Scientist: The target is a HIT family protein, with this sequence: MDCIFCKIINNEIPSYKVYENDSVYSFLDIQPASEGHCVVIPKKHFKNFSECDDKYLQEIAIAKKQIVKILKDKLDPKGFNYLSNQEAIAGQSVFHYHEHIIPKYKENEGFNLSANRVEMKDVQSVYESLK

The starting minibinder is: QQLSSRSRSRAERFLKRFFRFFLRVREFLREKGGNSESSEEILKQVFRYFLYKFRRFLNRKDHNFDFFLF

Computed backbone of the complex, before any changes:
Amino acid sequence: MDCIFCKIINNEIPSYKVYENDSVYSFLDIQPASEGHCVVIPKKHFKNFSECDDKYLQEIAIAKKQIVKILKDKLDPKGFNYLSNQEAIAGQSVFHYHEHIIPKYKENEGFNLSANRVEMKDVQSVYESLK
Amino acid sequence: QQLSSRSRSRAERFLKRFFRFFLRVREFLREKGGNSESSEEILKQVFRYFLYKFRRFLNRKDHNFDFFLF
Repeated sequence: MDCIFCKIINNEIPSYKVYENDSVYSFLDIQPASEGHCVVIPKKHFKNFSECDDKYLQEIAIAKKQIVKILKDKLDPKGFNYLSNQEAIAGQSVFHYHEHIIPKYKENEGFNLSANRVEMKDVQSVYESLK
Repeated sequence: QQLSSRSRSRAERFLKRFFRFFLRVREFLREKGGNSESSEEILKQVFRYFLYKFRRFLNRKDHNFDFFLF
């Protein structure tokens, strides 16, 4: 299946570009959670965070700092959330690795975090399982 | 599941934003002067993505962030 983000990178589908360099492309989400909500993607296709080459992960991290500087200067948000969903069950809907940058202006506005906690093993038991 | 009044309003805003995006893609492809066959395939891909996303939006069973267009 063709990738809609690859088409954006190749100028086959329009976008509102925020930032671009040799490795990274960033554009506004067109159904944003808050003003300035943007998406940051590598210019090479990787399905998700886990499959993305280290070179591109490093370039993404560096680019995010530059994008945040632009957003702070132009929109004056009071904070940011960063999000990458991996797999459909976690909310991934385009299978080209992407990072969301979501500006926060006021508590309880825009993007809000919550957890629906269920019964879990105790933390120590989980830790022991990870060894 | 049945949509609540607030969920119905969110569905309508989602559809409006998608329709606006779809029209923008169509106009962009027309302006670039590509052949009608390649433009049609791109539009079909965008529409298939919309259907996938909308179906997931309607299945709001958890706290995942499916309200993003992407």

All structures and binding outcomes here are computed predictions, with no measurements behind them.

Which way does binding move with the binder mutation L29Y?

Colleague: Neither way, by prediction, so the starting design remains the incumbent. In binder helix 1, L29 only grazes target E12, whereas tyrosine rests against it and hydrogen-bonds to its backbone. Losses elsewhere may offset this, including backbone hydrogen bonds from binder F67 and F70 to target Q31 and S93.

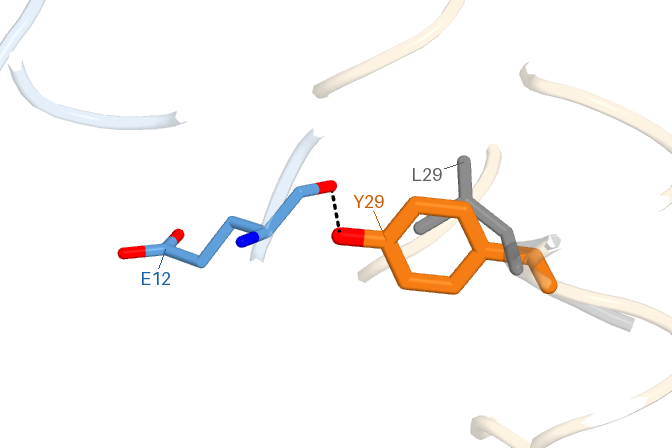
L29Y is shown beside target E12, with the old side chain gray, the new one orange and the target blue. Each close-up shows one of several predicted models, with close polar atoms joined by dashes; the text goes by what most predictions agree on, which may be fewer bonds.

Scientist: Rate F21I+R24M+N64H as positive, negative or null for affinity.

Colleague: Negative, the prediction says. In the incumbent, F21 covers target I13 and I30, while R24 lies against target P14 and Y16 and hydrogen-bonds to the S15 backbone. Binder N64 has no steady partner. The variant cannot be placed reliably, so disruption of those helix 1 contacts is only a plausible explanation.

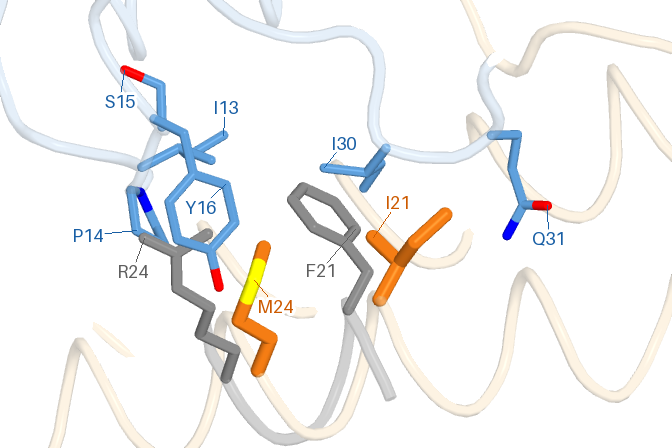
R24M and F21I are shown with target I13, P14, S15, Y16 and I30.

Scientist: Does F67K+F68M+F70N tend to improve or spoil binding?

Colleague: It tends to spoil predicted binding. In the binder's tail, F67 makes a backbone hydrogen bond to target Q31, F68 sits among target residues including L83, I102 and F111, and F70 meets target F5, F27, D29 and V94. No dependable binding arrangement emerges for the variant. Removing all three rings may sacrifice too much hydrophobic burial.

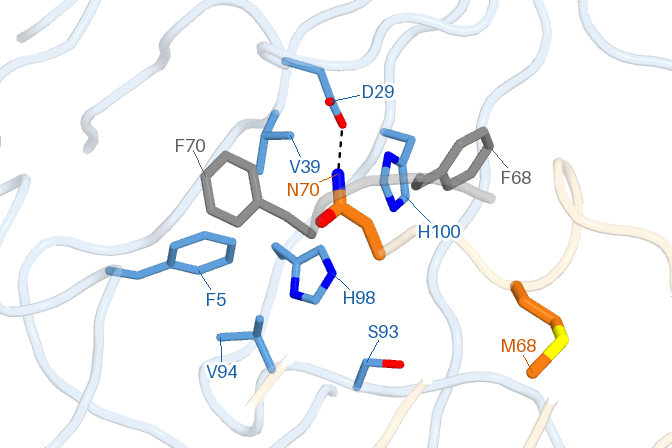
F70N and F68M are shown with target F5, D29, V94, H98 and H100.

Scientist: Is the interaction likely to be reinforced by Q45L?

Colleague: Yes, it is predicted to be reinforced, and this becomes the incumbent. In binder helix 2, glutamine touches target D2 and K7 and hydrogen-bonds to the D2 backbone. Leucine gives up that bond but keeps both neighbors and adds target I4. Covering this hydrophobic side chain probably outweighs the polar loss.

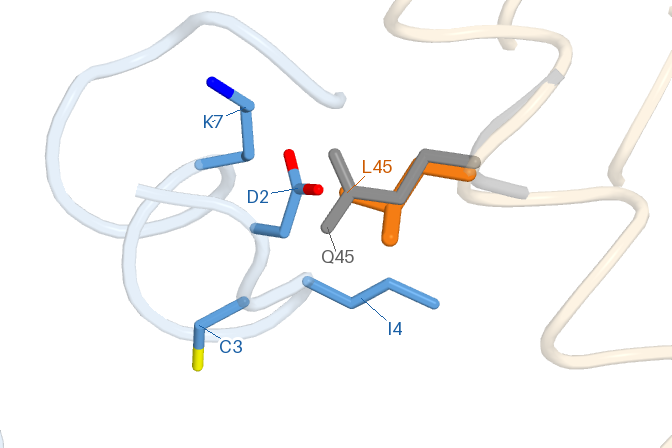
Q45L is shown with target D2, C3, I4 and K7.

Scientist: Is V25T+F70N a stronger binder than the incumbent?

Colleague: Yes, stronger as modelled, and both mutations carry forward. Threonine, similar in shape to valine, keeps the contacts with target I13 and P14. Binder N70 trades packing against target F5 and F27 for a hydrogen bond to D29 and, through its own backbone, another to H98. The binder also shifts: its F67 and L69 reach target F111, and its F14 bonds to target Q31. Neither mutation can take sole credit.

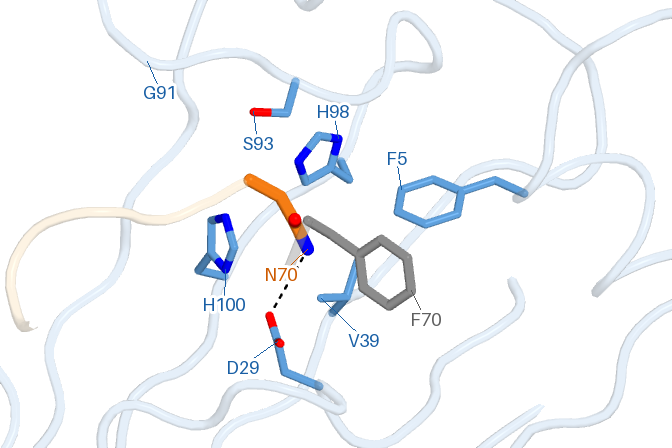
F70N is shown with target F5, D29, S93, H98 and H100.

Scientist: For F14L+F28L, what is the direction of any change?

Colleague: Downward: predicted binding deteriorates. Binder L14 only brushes target Q31, losing the packing and backbone hydrogen bond of F14. Binder L28 keeps target E12, I13 and P14 but misses N11. The smaller leucines seem to cover less surface, though either could be responsible.

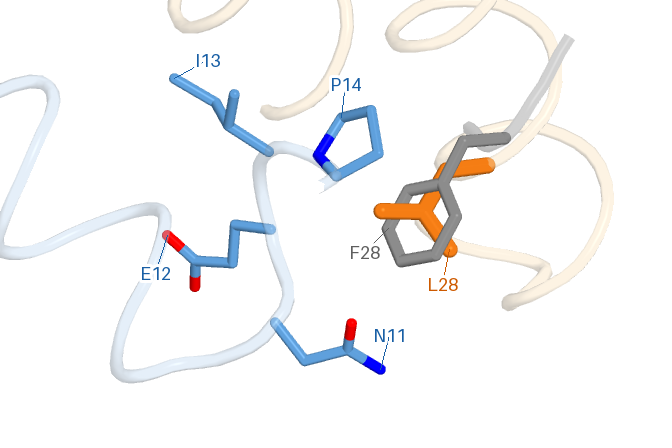
F28L is shown with target N11, E12, I13 and P14.

Scientist: How does R24W+F28H+N70F rate for affinity?

Colleague: Positive in the prediction, making it the new incumbent. Binder W24 loses arginine's hydrogen bond but lays its broad ring across target P14, S15 and Y16. Binder H28 stays against target I13 and P14, and its polar ring allows hydrogen bonds to the side chain and backbone of N11. The restored F70 leaves its polar partners for target I4, F5, I8, F27 and I30. Any of these could contribute.

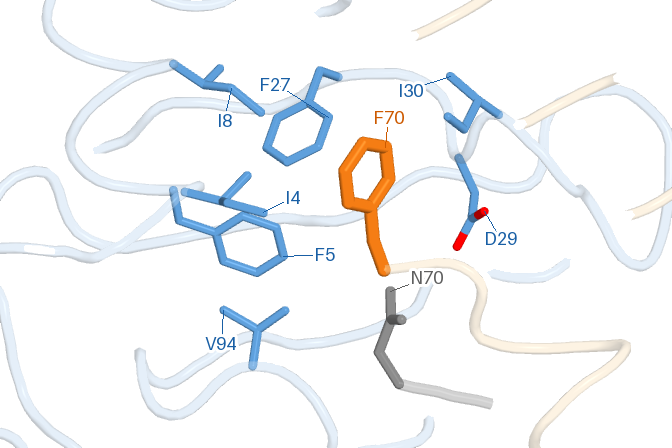
N70F is shown with target I4, F5, I8, F27 and I30, with the old binder laid onto the new pose.

Scientist: Does F14L+N64L+F68D help or harm binding?

Colleague: It seems to do neither in the model, so the incumbent stays. Binder positions 14 and 68 start from different situations: F14 now hardly reaches target Q31, as is true of L14, while F68 rests on target L83 and H100. Aspartate there instead hydrogen-bonds to target N85, H98, H100 and the S93 backbone, which may compensate for the lost ring. Binder N64L removes only a faint contact with target G91.

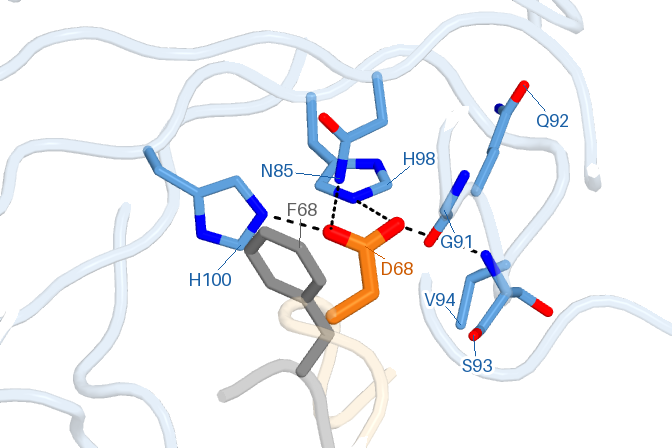
F68D is shown with target N85, S93, H98 and H100.

Scientist: Is F21I alone likely to reinforce the interaction?

Colleague: No, it is predicted to undermine it. Phenylalanine spans target I13 and I30, whereas isoleucine reaches only I30. Binder R17 also loses its hydrogen bond to the target I30 backbone. Hydrophobicity alone appears insufficient here, and the ring's reach probably matters.

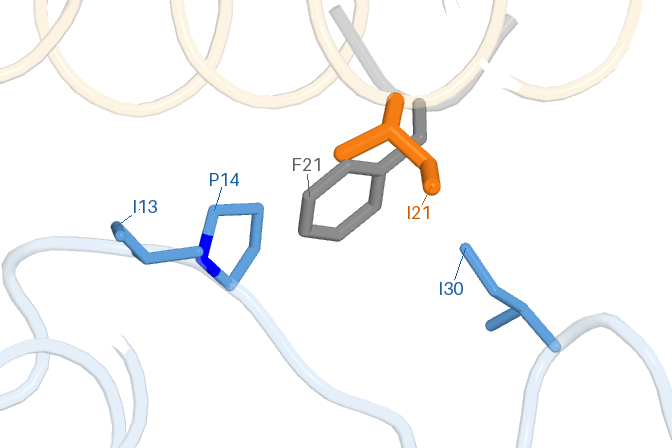
F21I is shown with target I13, P14 and I30.

Scientist: Does W24R+E41R bind more strongly than the incumbent?

Colleague: No, more weakly, as computed. Binder R24 touches target P14 and Y16 but loses tryptophan's contact with S15, and binder R17 again loses its bond to target I30. Neither residue at binder position 41 holds a steady contact, so suspicion falls on W24R, although this pair does not isolate it.

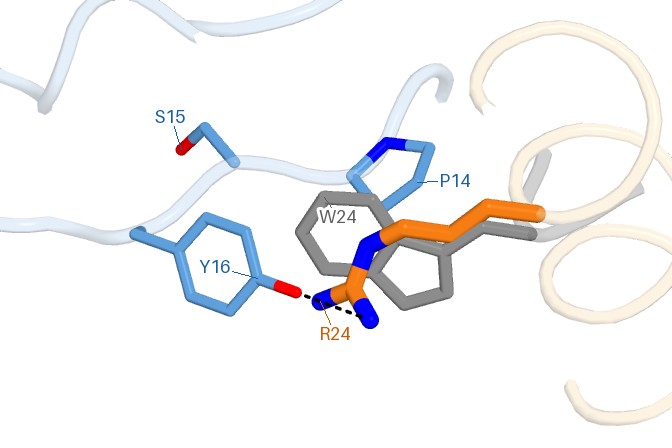
W24R is shown with target P14, S15 and Y16.

Scientist: In which direction does F70N alone take binding?

Colleague: No directional change is predicted, and F70 stays. Asparagine leaves the hydrophobic patch around target F5 and F27 and makes a backbone hydrogen bond to target H98, while binder F14 regains target Q31. The tail seems to have alternative arrangements of similar value, which cautions against crediting F70N for the earlier gain with V25T.

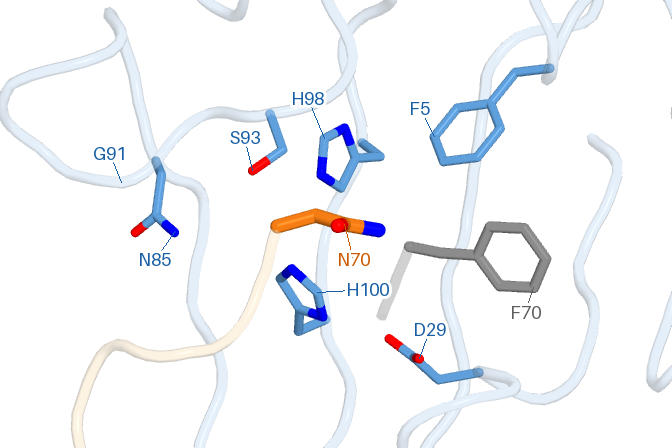
F70N is shown with target F5, D29, H98 and H100, with the old binder laid onto the new pose.

Scientist: Is W24R+N64Q positive, negative or null for affinity?

Colleague: Negative, going by the prediction. Binder R24 retains only target Y16, giving up P14 and S15, and the bond from binder R17 to target I30 disappears. Binder Q64 loses just a glancing contact with target G91.

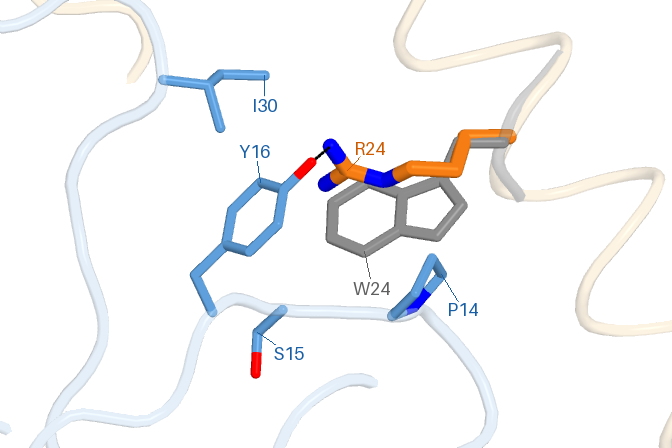
W24R is shown with target P14, S15, Y16 and I30.

Scientist: Does N64Q by itself tend to improve or spoil binding?

Colleague: It seems to do neither to predicted binding, and is not kept. The slight touch between this binder loop residue and target G91 looks dispensable. That points to W24R as the cause of the previous loss, probably because arginine covers target P14 to Y16 less well than tryptophan.

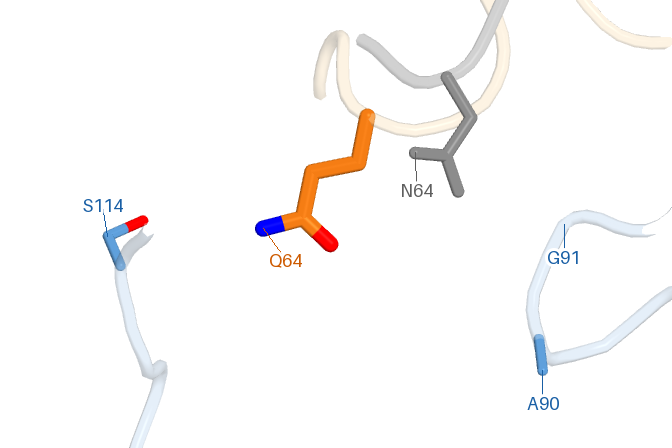
N64Q is shown with target A90, G91 and S114.

Scientist: Would F14M reinforce the interaction?

Colleague: No, it is expected to leave it as is, so the incumbent stands. Phenylalanine and methionine both merely skim target Q31, apparently leaving little to gain or lose.

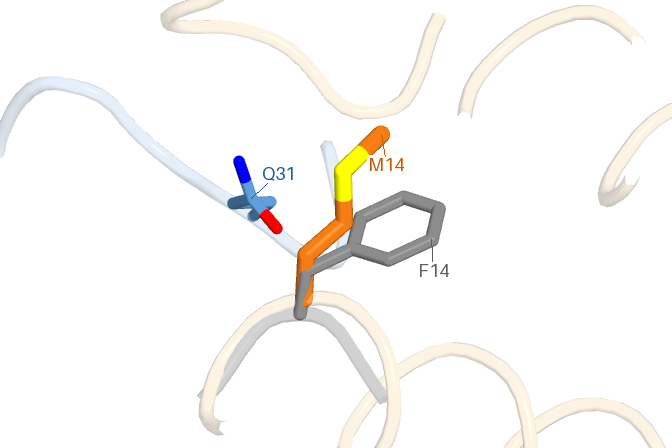
F14M is shown with target Q31.

Scientist: Is the R17N+E41R variant stronger than the incumbent?

Colleague: Yes, it is predicted to be stronger and takes over. Binder R17 leans on target Q31 and bonds to the I30 backbone, while the shorter N17 hydrogen-bonds to Q31, a natural pairing of amides. Binder R41, replacing a glutamate with no steady contact, sits near the likewise positive target K7, which would ordinarily be unfavorable. Binder R56 gains packing against target A88, but other contacts are lost. The contacts do not fully explain the gain, and neither mutation is isolated.

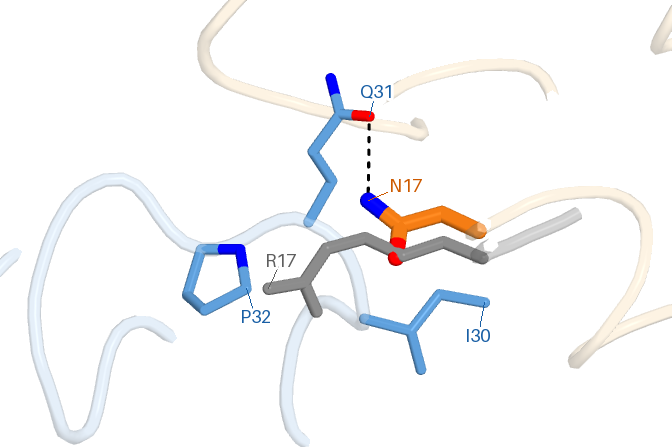
R17N is shown with target I30, Q31 and P32.

Scientist: Which way does binding go with W24R+L69F?

Colleague: Downward, in the prediction. Binder R24 again holds only target Y16. Binder F69 reaches target Q31, H37, L83, H100 and F111, but abandons leucine's contact with I30 and its backbone hydrogen bond to D29. The result fits the other W24R variants, so the effect of L69F itself remains uncertain.

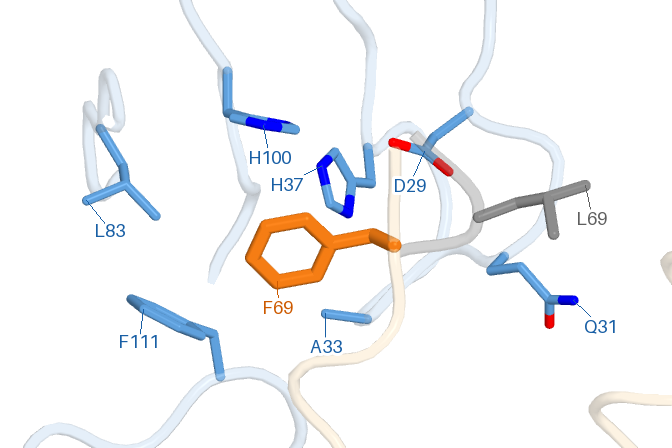
L69F is shown with target D29, Q31, H37, L83, H100 and F111.

Scientist: How would you rate K53Q+F67K for affinity?

Colleague: Negative, as modelled. Binder Q53 preserves lysine's hydrogen bond to target S93. Binder K67 loses the ring's contact with target A33 and scarcely reaches S114, while binder F65 and L69 lose their backbone bonds to target Q31 and D29. The ring may help seat the tail, though removing the charge at binder position 53 could also matter.

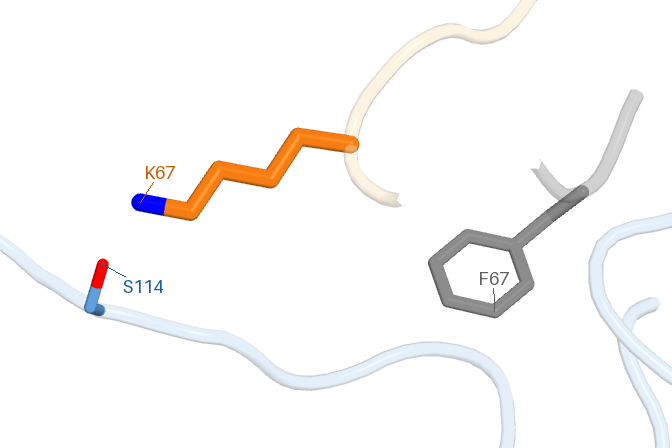
F67K is shown with target S114, with the old binder laid onto the new pose.

Scientist: Which design is best overall?

Colleague: The one carrying R17N+R24W+V25T+F28H+E41R+Q45L, with F70 restored. It is predicted to bind far better than the start, with a confidently modelled interface.

Its sequence is: QQLSSRSRSRAERFLKNFFRFFLWTREHLREKGGNSESSERILKLVFRYFLYKFRRFLNRKDHNFDFFLF

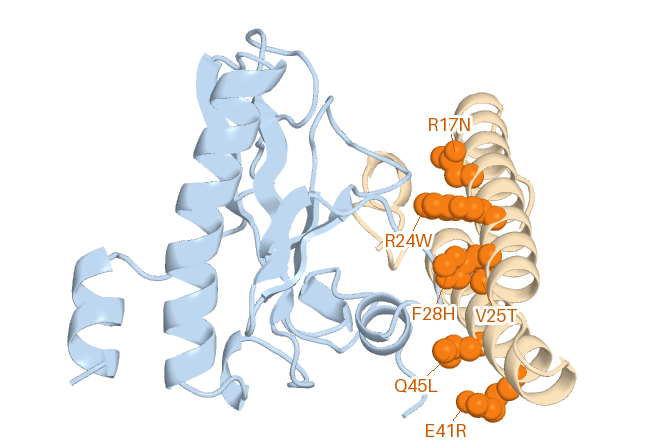
The final complex is shown with the target pale blue, the binder pale orange and the side chains that differ from the start as orange spheres.

Scientist: What does this target want from a binder?

Colleague: The predictions favor broad aromatic side chains on binder helix 1: phenylalanine at 21 to bridge target I13 and I30, and tryptophan at 24 across target P14 to Y16. On helix 2 they favor leucine at 45 against target I4, while binder Y49, Y52 and K53 gather around target S93. Polar binder residues H28 and N17 suit target N11 and Q31, though their benefit, like that of binder T25 and R41, appears only in combinations.

In the binder's tail, the favored design keeps rings at 67, 68 and 70 and backbone hydrogen bonds to target D29 and Q31. Position 70 also accepts asparagine, and 68 seems to accept aspartate, when hydrogen bonds replace packing. The predictions argue against isoleucine at 21, returning to arginine at 24, removing those three tail rings together, and the pairs F14L+F28L and K53Q+F67K.